# Reshaping a nanobody's interface with HicB

The target is the HicB protein from Pseudomonadota: MKYRGYEAVISFDEEDQILHGRALNVRDVISFHGESTGEVRQAFEEAIDDYLVDCAEQGKNPDKPFSGKFVVRVKPDVHRQAVILAAREHVSLNVWLASAVEEKIKKTG

The starting binder is a 121-residue nanobody: QVQLVESGGGMVQPGGSLRLSCAASGFTFRHYGMSWVRRAPGKGPEWVSTIKYFSRRTSYADSVKGRFTISRDNAKNTLYLQMNSLKPEDTALYYCARLRMYYTRGRYSHWGQGTQVTVSS

Backbone model:
């Protein structure tokens, strides 16, 4: 479920017998709910609109979920091998890693 | 425009009862958690009670638990607070407040103007 650059996942809340939604990969916790997919989409859009208005009023940059930048931590030997393999392909470590991530996504999707 | 209008306050003797109402408009009421917050003379705001999206999830401050009941009617866009066994320390201005669906700045996005409750002999 997508709206204004935000993406949300929807799950069923068994205890309350409702649909619960949460925005993905943002530090600011944004959650909402509804009894139907239509209602939960409306709640999502309302939550994002209110959040962006509040950020603008505060002069705060709204938190964006998918910048294309993230940090990974790997074992030192894995890091060493990745550097060597990137060099063999005549690309930066960053480019080599980006290609690997894209391949993993294609293989699983 | 979001509006919250409280009513039902007044003067009562200790042990009496009052029912507060909060009429909500300008937003989809059933999508938001709601709270009652009170401010006694010379004191800061004190949380009283919260009711979440659907009326089964409620919580209360220890000072009012067992005496106050929060409820909502989503069809009428109205929040209620039933106050029983009132004590002089319950004297305060009572506010209806709408919770945010996100955590960025404070818990509440909007407040009503409040309704006065006075408990005295």
């Amino acid at each position: 479920m997508k709206y204004r650059g935000y993406e949300a996942v929807i799950s069923f809340d068994e205890e309350d017998q409702i649909l619960h939604g949460r925005a993905l990969n943002v530090r600011d916790v944004i959650s909402f709910h509804g009894e139907s997919t239509g209602e939960v989409r409306q709640a999502f859009e309302e939550a994002i609109d209110d959040y962006l208005v509040d950020c603008a009023e505060q002069g705060k940059n709204p938190d964006k979920p998918f910048s294309g930048k993230f940090v990974v931590r790997v074992k030192p030997d894995v890091h060493r091998q990745a550097v060597i393999l990137a060099a063999r392909e005549h690309v930066s470590l960053n480019v080599w890693l980006a290609s690997a991530v894209e391949e993993k996504i294609k293989k699983t999707g | 425009q979001v509006q919250l209008v409280e009513s039902g306050g007044g003067m009562v003797q200790p042990g009496g009862s009052l029912r507060l109402s909060c009429a909500a408009s300008g937003f989809t009421f059933r999508h938001y958690g709601m709270s009652w917050v009170r401010r006694a003379p010379g004191k800061g705001p004190e949380w009283v009670s919260t009711i979440k999206y659907f009326s089964r999830r409620t919580s209360y401050a220890d000072s009012v638990k067992g005496r106050f009941t929060i409820s909502r009617d989503n069809a009428k866009n109205t929040l209620y607070l039933q106050m029983n066994s009132l004590k002089p320390e319950d004297t305060a201005l009572y506010y209806c407040a709408r919770l945010r669906m996100y955590y960025t700045r404070g818990r509440y996005s909007h407040w009503g103007q409040g309704t006065q409750v006075t408990v005295s002999s």

The site pairs a stretch of strand around target S31 to H33 with an acidic helix bearing E39, E46, D50 and D54. The nanobody's CDR1 loop meets the helix, CDR2 reaches toward target E15, D16 and I18, and CDR3 spans strand and helix. Numbering is sequential along each chain, with no antibody scheme. Every structure here, and every gain, loss or tie in binding, is computed rather than measured.

## Along the acidic patches

Trial 1 combines R57→Y and M101→Y. Binder R57 forms salt bridges with target E15 and D16, while M101 pairs its backbone with target S31 and rests against F32, E46 and A47. The variant is predicted to bind about as well as the starting design, which is retained. Y57 hydrogen-bonds to target D16, Y101 still covers target F32 and A47, and binder R56 takes over the bridge to E15. These replacements may offset the losses, which include binder Y32's helix contacts.

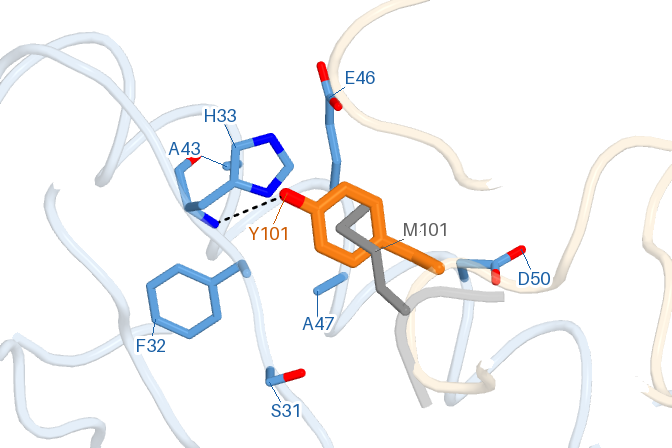
M101→Y near target S31, F32, E46, A47 and D50, with the old side chain gray, the new one orange and target residues blue. Each close-up shows one of several predicted models, with close polar atoms joined by dashes; the text goes by what most predictions agree on, which may be fewer bonds.

Trial 2 makes T28→A, where the threonine only grazes target Q42 and E46. Grafting it onto the starting design loosens the predicted grip. No reliable bound arrangement emerges, and such slight contacts do not readily explain the loss.

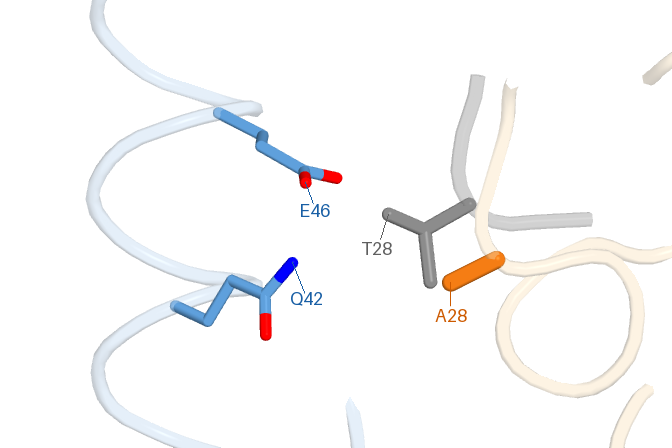
T28→A beside target Q42 and E46.

Trial 3 pairs H31→S with Y53→N. Binder H31 hydrogen-bonds to target E39 and E46 and lies against Q42 and A43; binder Y53 leans on target H33. The nanobody carrying both is expected to underperform the starting design. Its placement is uncertain, but replacing two rings with small polar groups plausibly removes useful packing.

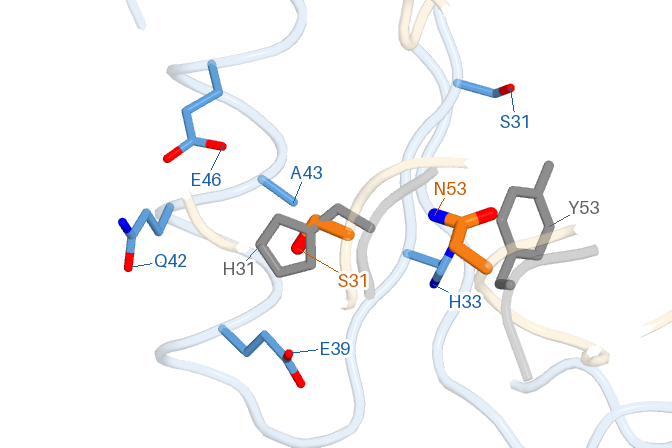
H31→S and Y53→N with target H33, E39, Q42, A43 and E46.

Trial 4 introduces R98→P and R100→K, replacing arginines that form salt bridges with target D50 and D54, respectively. This variant is predicted to bind less tightly than the starting design, and it cannot be positioned reliably. Lysine keeps its charge with shorter reach, whereas proline removes a charge and constrains the backbone. Either could contribute.

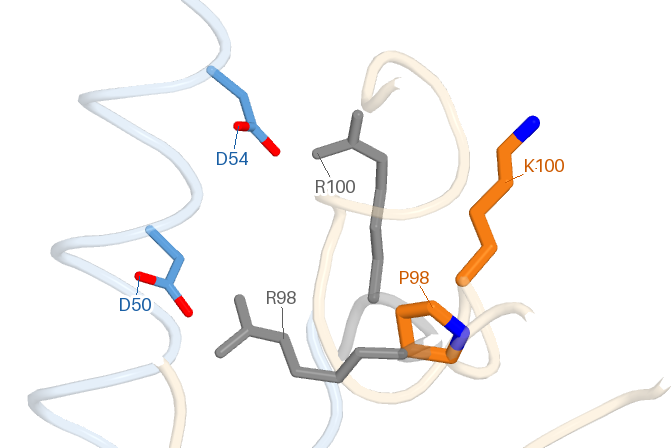
R98→P and R100→K near target D50 and D54.

Trial 5 tests R98→G alone, changing the partner of target D50. This mutation weakens the starting design's modelled hold and yields no dependable complex. Both variants lacking R98 fare worse, suggesting that its salt bridge, or its support of the CDR3 base, matters.

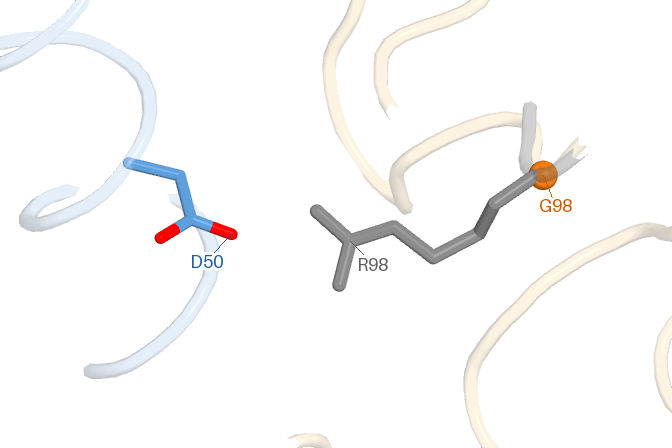
R98→G near target D50, with the variant overlaid on the earlier design's pose.

## CDR2 and the strand edge

Trial 6 makes S55→N at a CDR2 position with no lasting target contact. The variant is expected to bind more tightly than the starting design and becomes the best design so far. N55 makes no lasting contact either, and binder T104 loses its packing against target D28, so the contacts do not explain the gain.

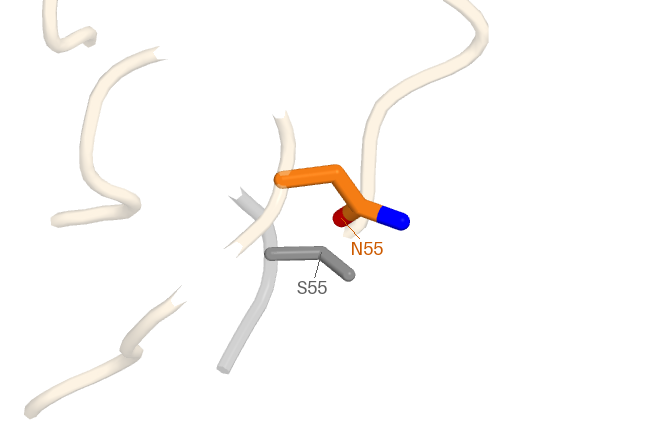
S55→N, with no target residue close enough to be drawn.

Trial 7 combines K52→L and Y103→I. Binder K52 has no consistent partner, while Y103 touches target V29 and shares a backbone hydrogen bond with it. Grafting the pair onto the best design so far leaves its predicted grip about the same, so neither is kept. Neither new residue engages the target steadily, and the backbone bond to target S31 also disappears. Binder R100 gains salt bridges to target D50 and E57, which may compensate.

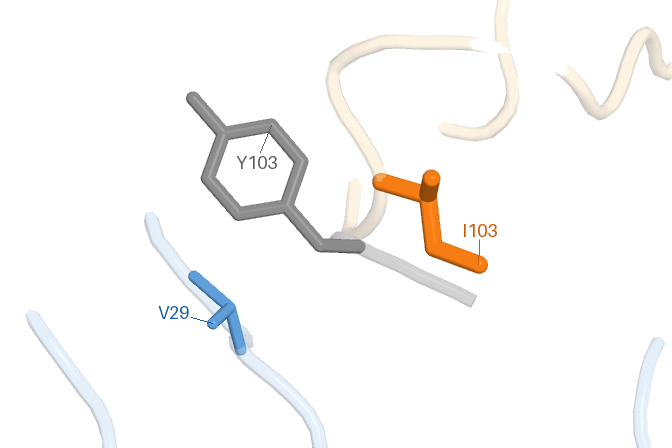
Y103→I beside target V29.

Trial 8 makes M101→L, where methionine lies among target F32, E46 and A47. The leucine-bearing binder falls short of the best design so far in predicted binding, with no trustworthy placement. Since tyrosine is tolerated in trial 1, albeit with a second mutation, leucine's branched shape is a likelier problem than a strict need for methionine.

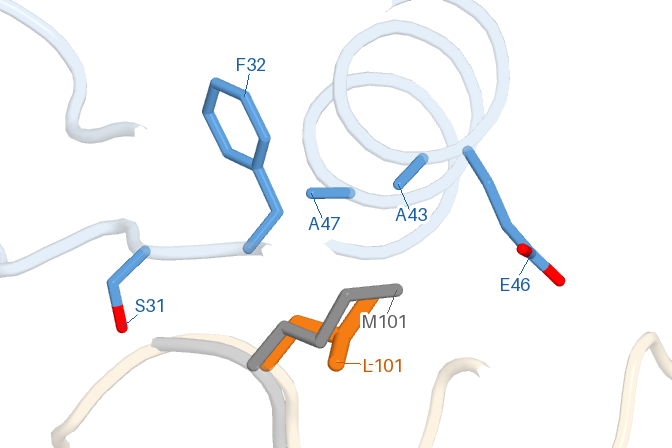
M101→L among target S31, F32, A43, E46 and A47.

## The helix face and its flanks

Trial 9 joins F27→N with Y32→V. Binder F27 skims target E46, while Y32 packs against that glutamate and hydrogen-bonds to target D50. The variant is predicted to bind less tightly than the best design so far. N27 remains peripheral, V32 has no steady partner, and binder M101 loses contact with target F32. Valine probably lacks the reach of tyrosine, though losing F27 could also alter the loop.

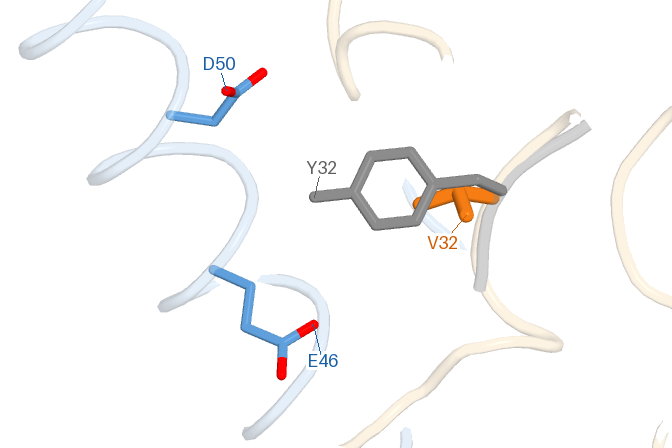
Y32→V near target E46 and D50.

Trial 10 introduces R30→F and Y102→R. Binder R30 forms a salt bridge with target E39; Y102 sits against target I30, D50, Y51 and D54, hydrogen-bonding to D54. Adding both to the best design so far improves its computed grip, and they are carried forward.

The nanobody shifts. F30 meets target I18, H33 and E35, R102 bridges target D28 and D54, and binder R100 adds bridges to target D50 and E57. Aromatic packing, charge pairing or both may outweigh the loss of binder Y32's contacts and the backbone bond to target S31.

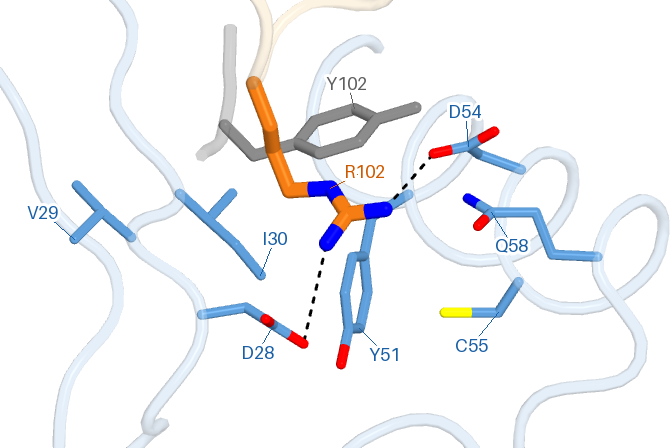
Y102→R with target D28, I30, Y51 and D54.

Trial 11 pairs R57→K with S109→K. Binder R57 now bridges to target D16, and S109 just brushes target D50. This binder is predicted to underperform the best design so far by a wide margin. With no reliable structure the cause is unresolved, but extra positive charge evidently need not help, even at an acidic site.

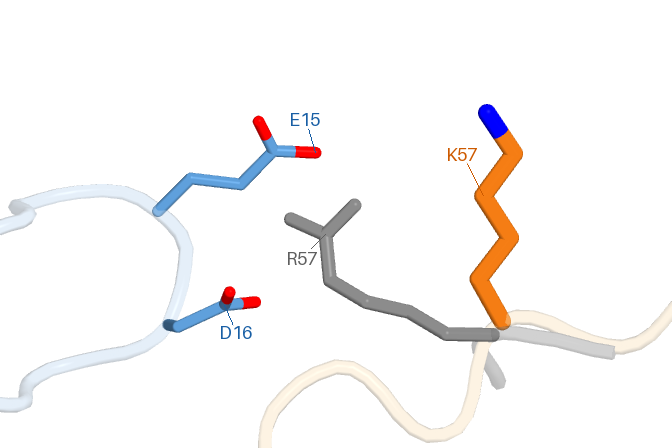
R57→K near target E15 and D16, with the variant overlaid on the earlier design's pose.

Trial 12 combines H31→F with the reversion R102→Y. Binder H31 hydrogen-bonds to target E39 and E46 and touches Q42 and A43, while R102 pairs with target D28 and D54. The variant is expected to bind more tightly than the best design so far, and takes its place.

F31 lies on target Q42 and A43 without histidine's hydrogen bonds. Y102 recovers its earlier contacts, binder M101 regains target S31 and F32, and binder R100 gives up its extra bridges. Packing and backbone pairing may be worth more here than additional salt bridges, although the two mutations are not tested separately.

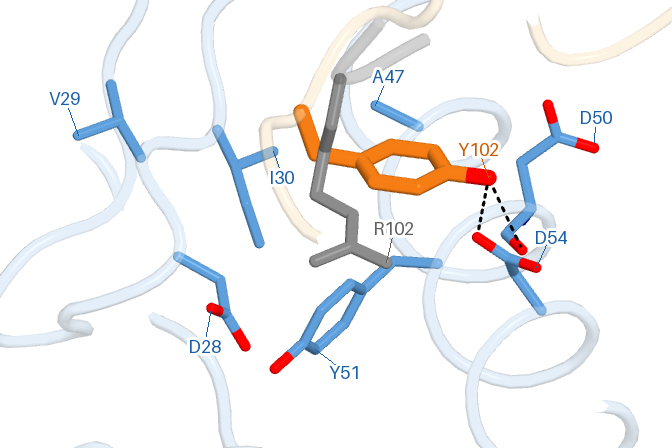
R102→Y among target D28, I30, D50, Y51 and D54.

## Aromatic contacts across helix and strand

Trial 13 makes F27→R and Y32→N. Binder F27 lightly touches target E46, which Y32 both packs against and hydrogen-bonds to. Grafting these onto the best design so far greatly loosens its predicted grip, leaving the bound geometry uncertain. As in trial 9, removing both rings may cost helix contact or disturb CDR1's shape.

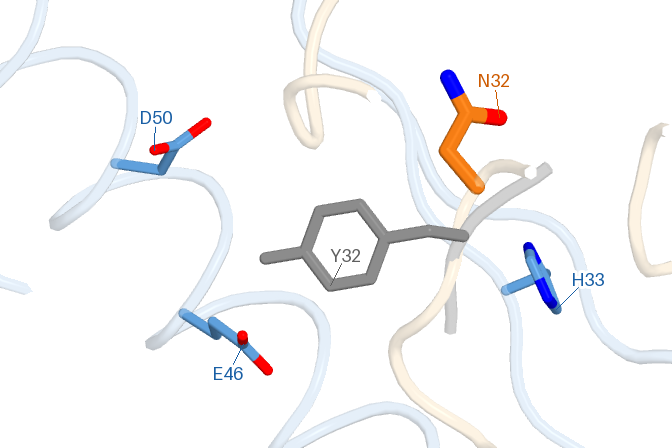
Y32→N near target H33, E46 and D50.

Trial 14 combines F31→V and M101→Y. Binder F31 covers target Q42 and A43, and M101 contacts target S31, F32, E46 and A47. The resulting nanobody falls far behind the best design so far in modelled binding and has no convincing placement. The tolerance of Y101 in trial 1 casts suspicion on the smaller valine, but tyrosine might also fit differently in this altered binder.

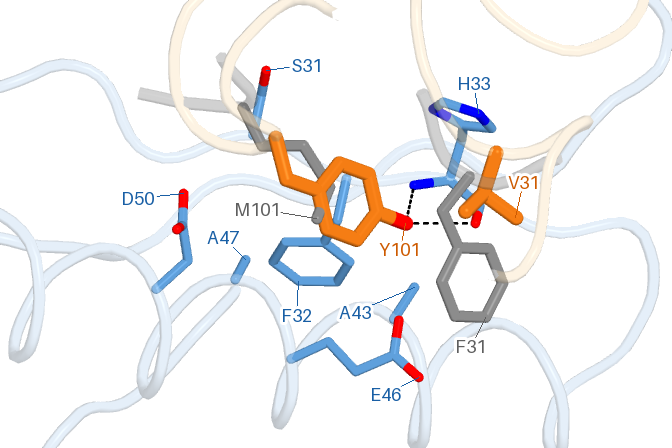
M101→Y and F31→V with target S31, F32, A43, E46 and A47.

Trial 15 tests Y103→P, at the residue whose backbone pairs with target V29. The variant is predicted to bind much less tightly than the best design so far, and its position cannot be established. Proline lacks an amide hydrogen and restricts backbone angles. Because the isoleucine variant in trial 7 loses the V29 bond without an overall penalty, wider distortion of CDR3 is a plausible cause.

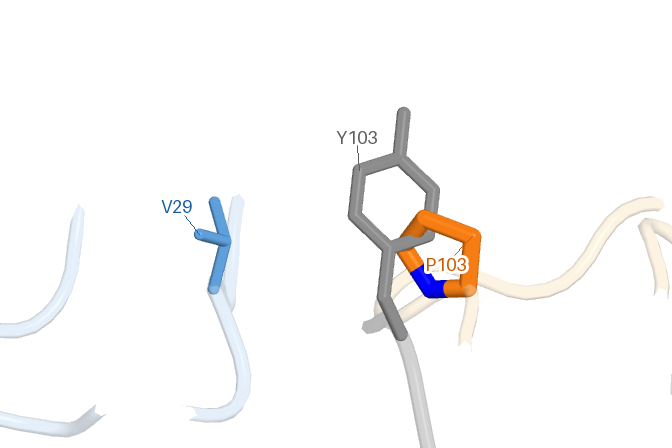
Y103→P beside target V29, with the variant overlaid on the earlier design's pose.

Trial 16 pairs T28→V with Y102→H. Binder T28 now hydrogen-bonds to target E46, while Y102 spans target I30, D50, Y51 and D54. Together the mutations sharply weaken the computed hold of the best design so far. No dependable contacts emerge, but valine lacks threonine's hydroxyl, as does alanine in trial 2, and histidine may be too short to replace tyrosine.

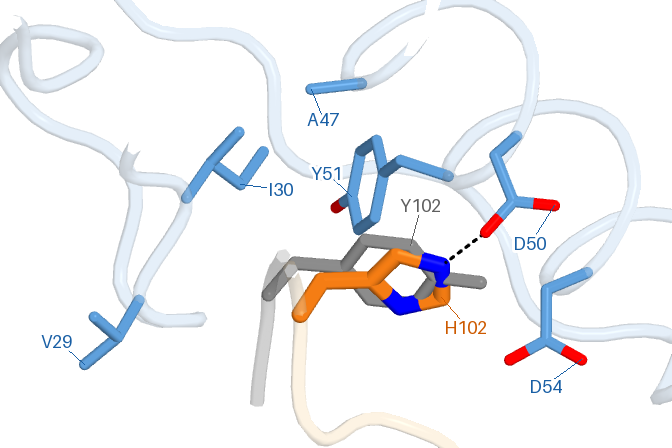
Y102→H among target I30, D50, Y51 and D54.

Trial 17 makes F31→Y and Y53→F, adding one hydroxyl and removing another. Binder F31 rests on target Q42 and A43; Y53 hydrogen-bonds to target D16 and H33 and packs against I18 and H33. The binder carrying both is predicted to perform far worse than the best design so far. Both rings keep their packing, and Y31 adds a hydrogen bond to the backbone of target E39, but F53 makes neither of tyrosine's bonds. That loss is the likeliest explanation, though a cost from Y31 cannot be excluded.

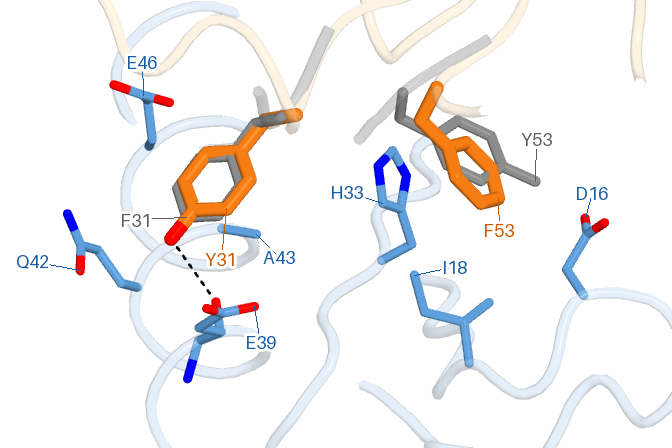
F31→Y and Y53→F with target D16, I18, H33, E39, Q42 and A43.

## The whole interface

The overall best design comes from trial 12. It carries R30→F, H31→F and S55→N and is predicted to bind far better than the start.

Its sequence is: QVQLVESGGGMVQPGGSLRLSCAASGFTFFFYGMSWVRRAPGKGPEWVSTIKYFNRRTSYADSVKGRFTISRDNAKNTLYLQMNSLKPEDTALYYCARLRMYYTRGRYSHWGQGTQVTVSS

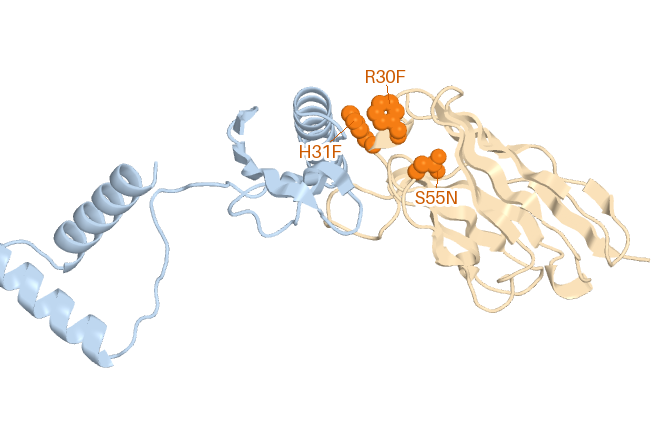
The final complex, with the target pale blue, the binder pale orange and side chains that differ from the start as orange spheres.

The predictions favor a binder that combines aromatic packing with well-placed polar groups. In CDR1, that means F31 over target Q42 and A43, with T28 and Y32 hydrogen-bonding to target E46. In CDR2, Y53 offers its hydroxyl to target D16 and H33, F54 packs near target I18, and binder K52, R56 and R57 meet nearby acids. Binder F30 and N55 belong to the favored sequence, though neither holds a steady contact in the final model.

In CDR3, the predictions favor R98 and R100 opposite target D50 and D54, a flexible, nonpolar M101 against target F32 and A47, and Y102 across target I30 and Y51. The backbone at binder positions 101 and 103 pairs with target S31 and V29.

They argue against proline at binder position 103, leucine at 101, alanine at 28 and the loss of R98. Paired mutations also caution against shrinking the CDR1 aromatics, removing Y53's hydroxyl, or adding positive charge merely because the target is acidic.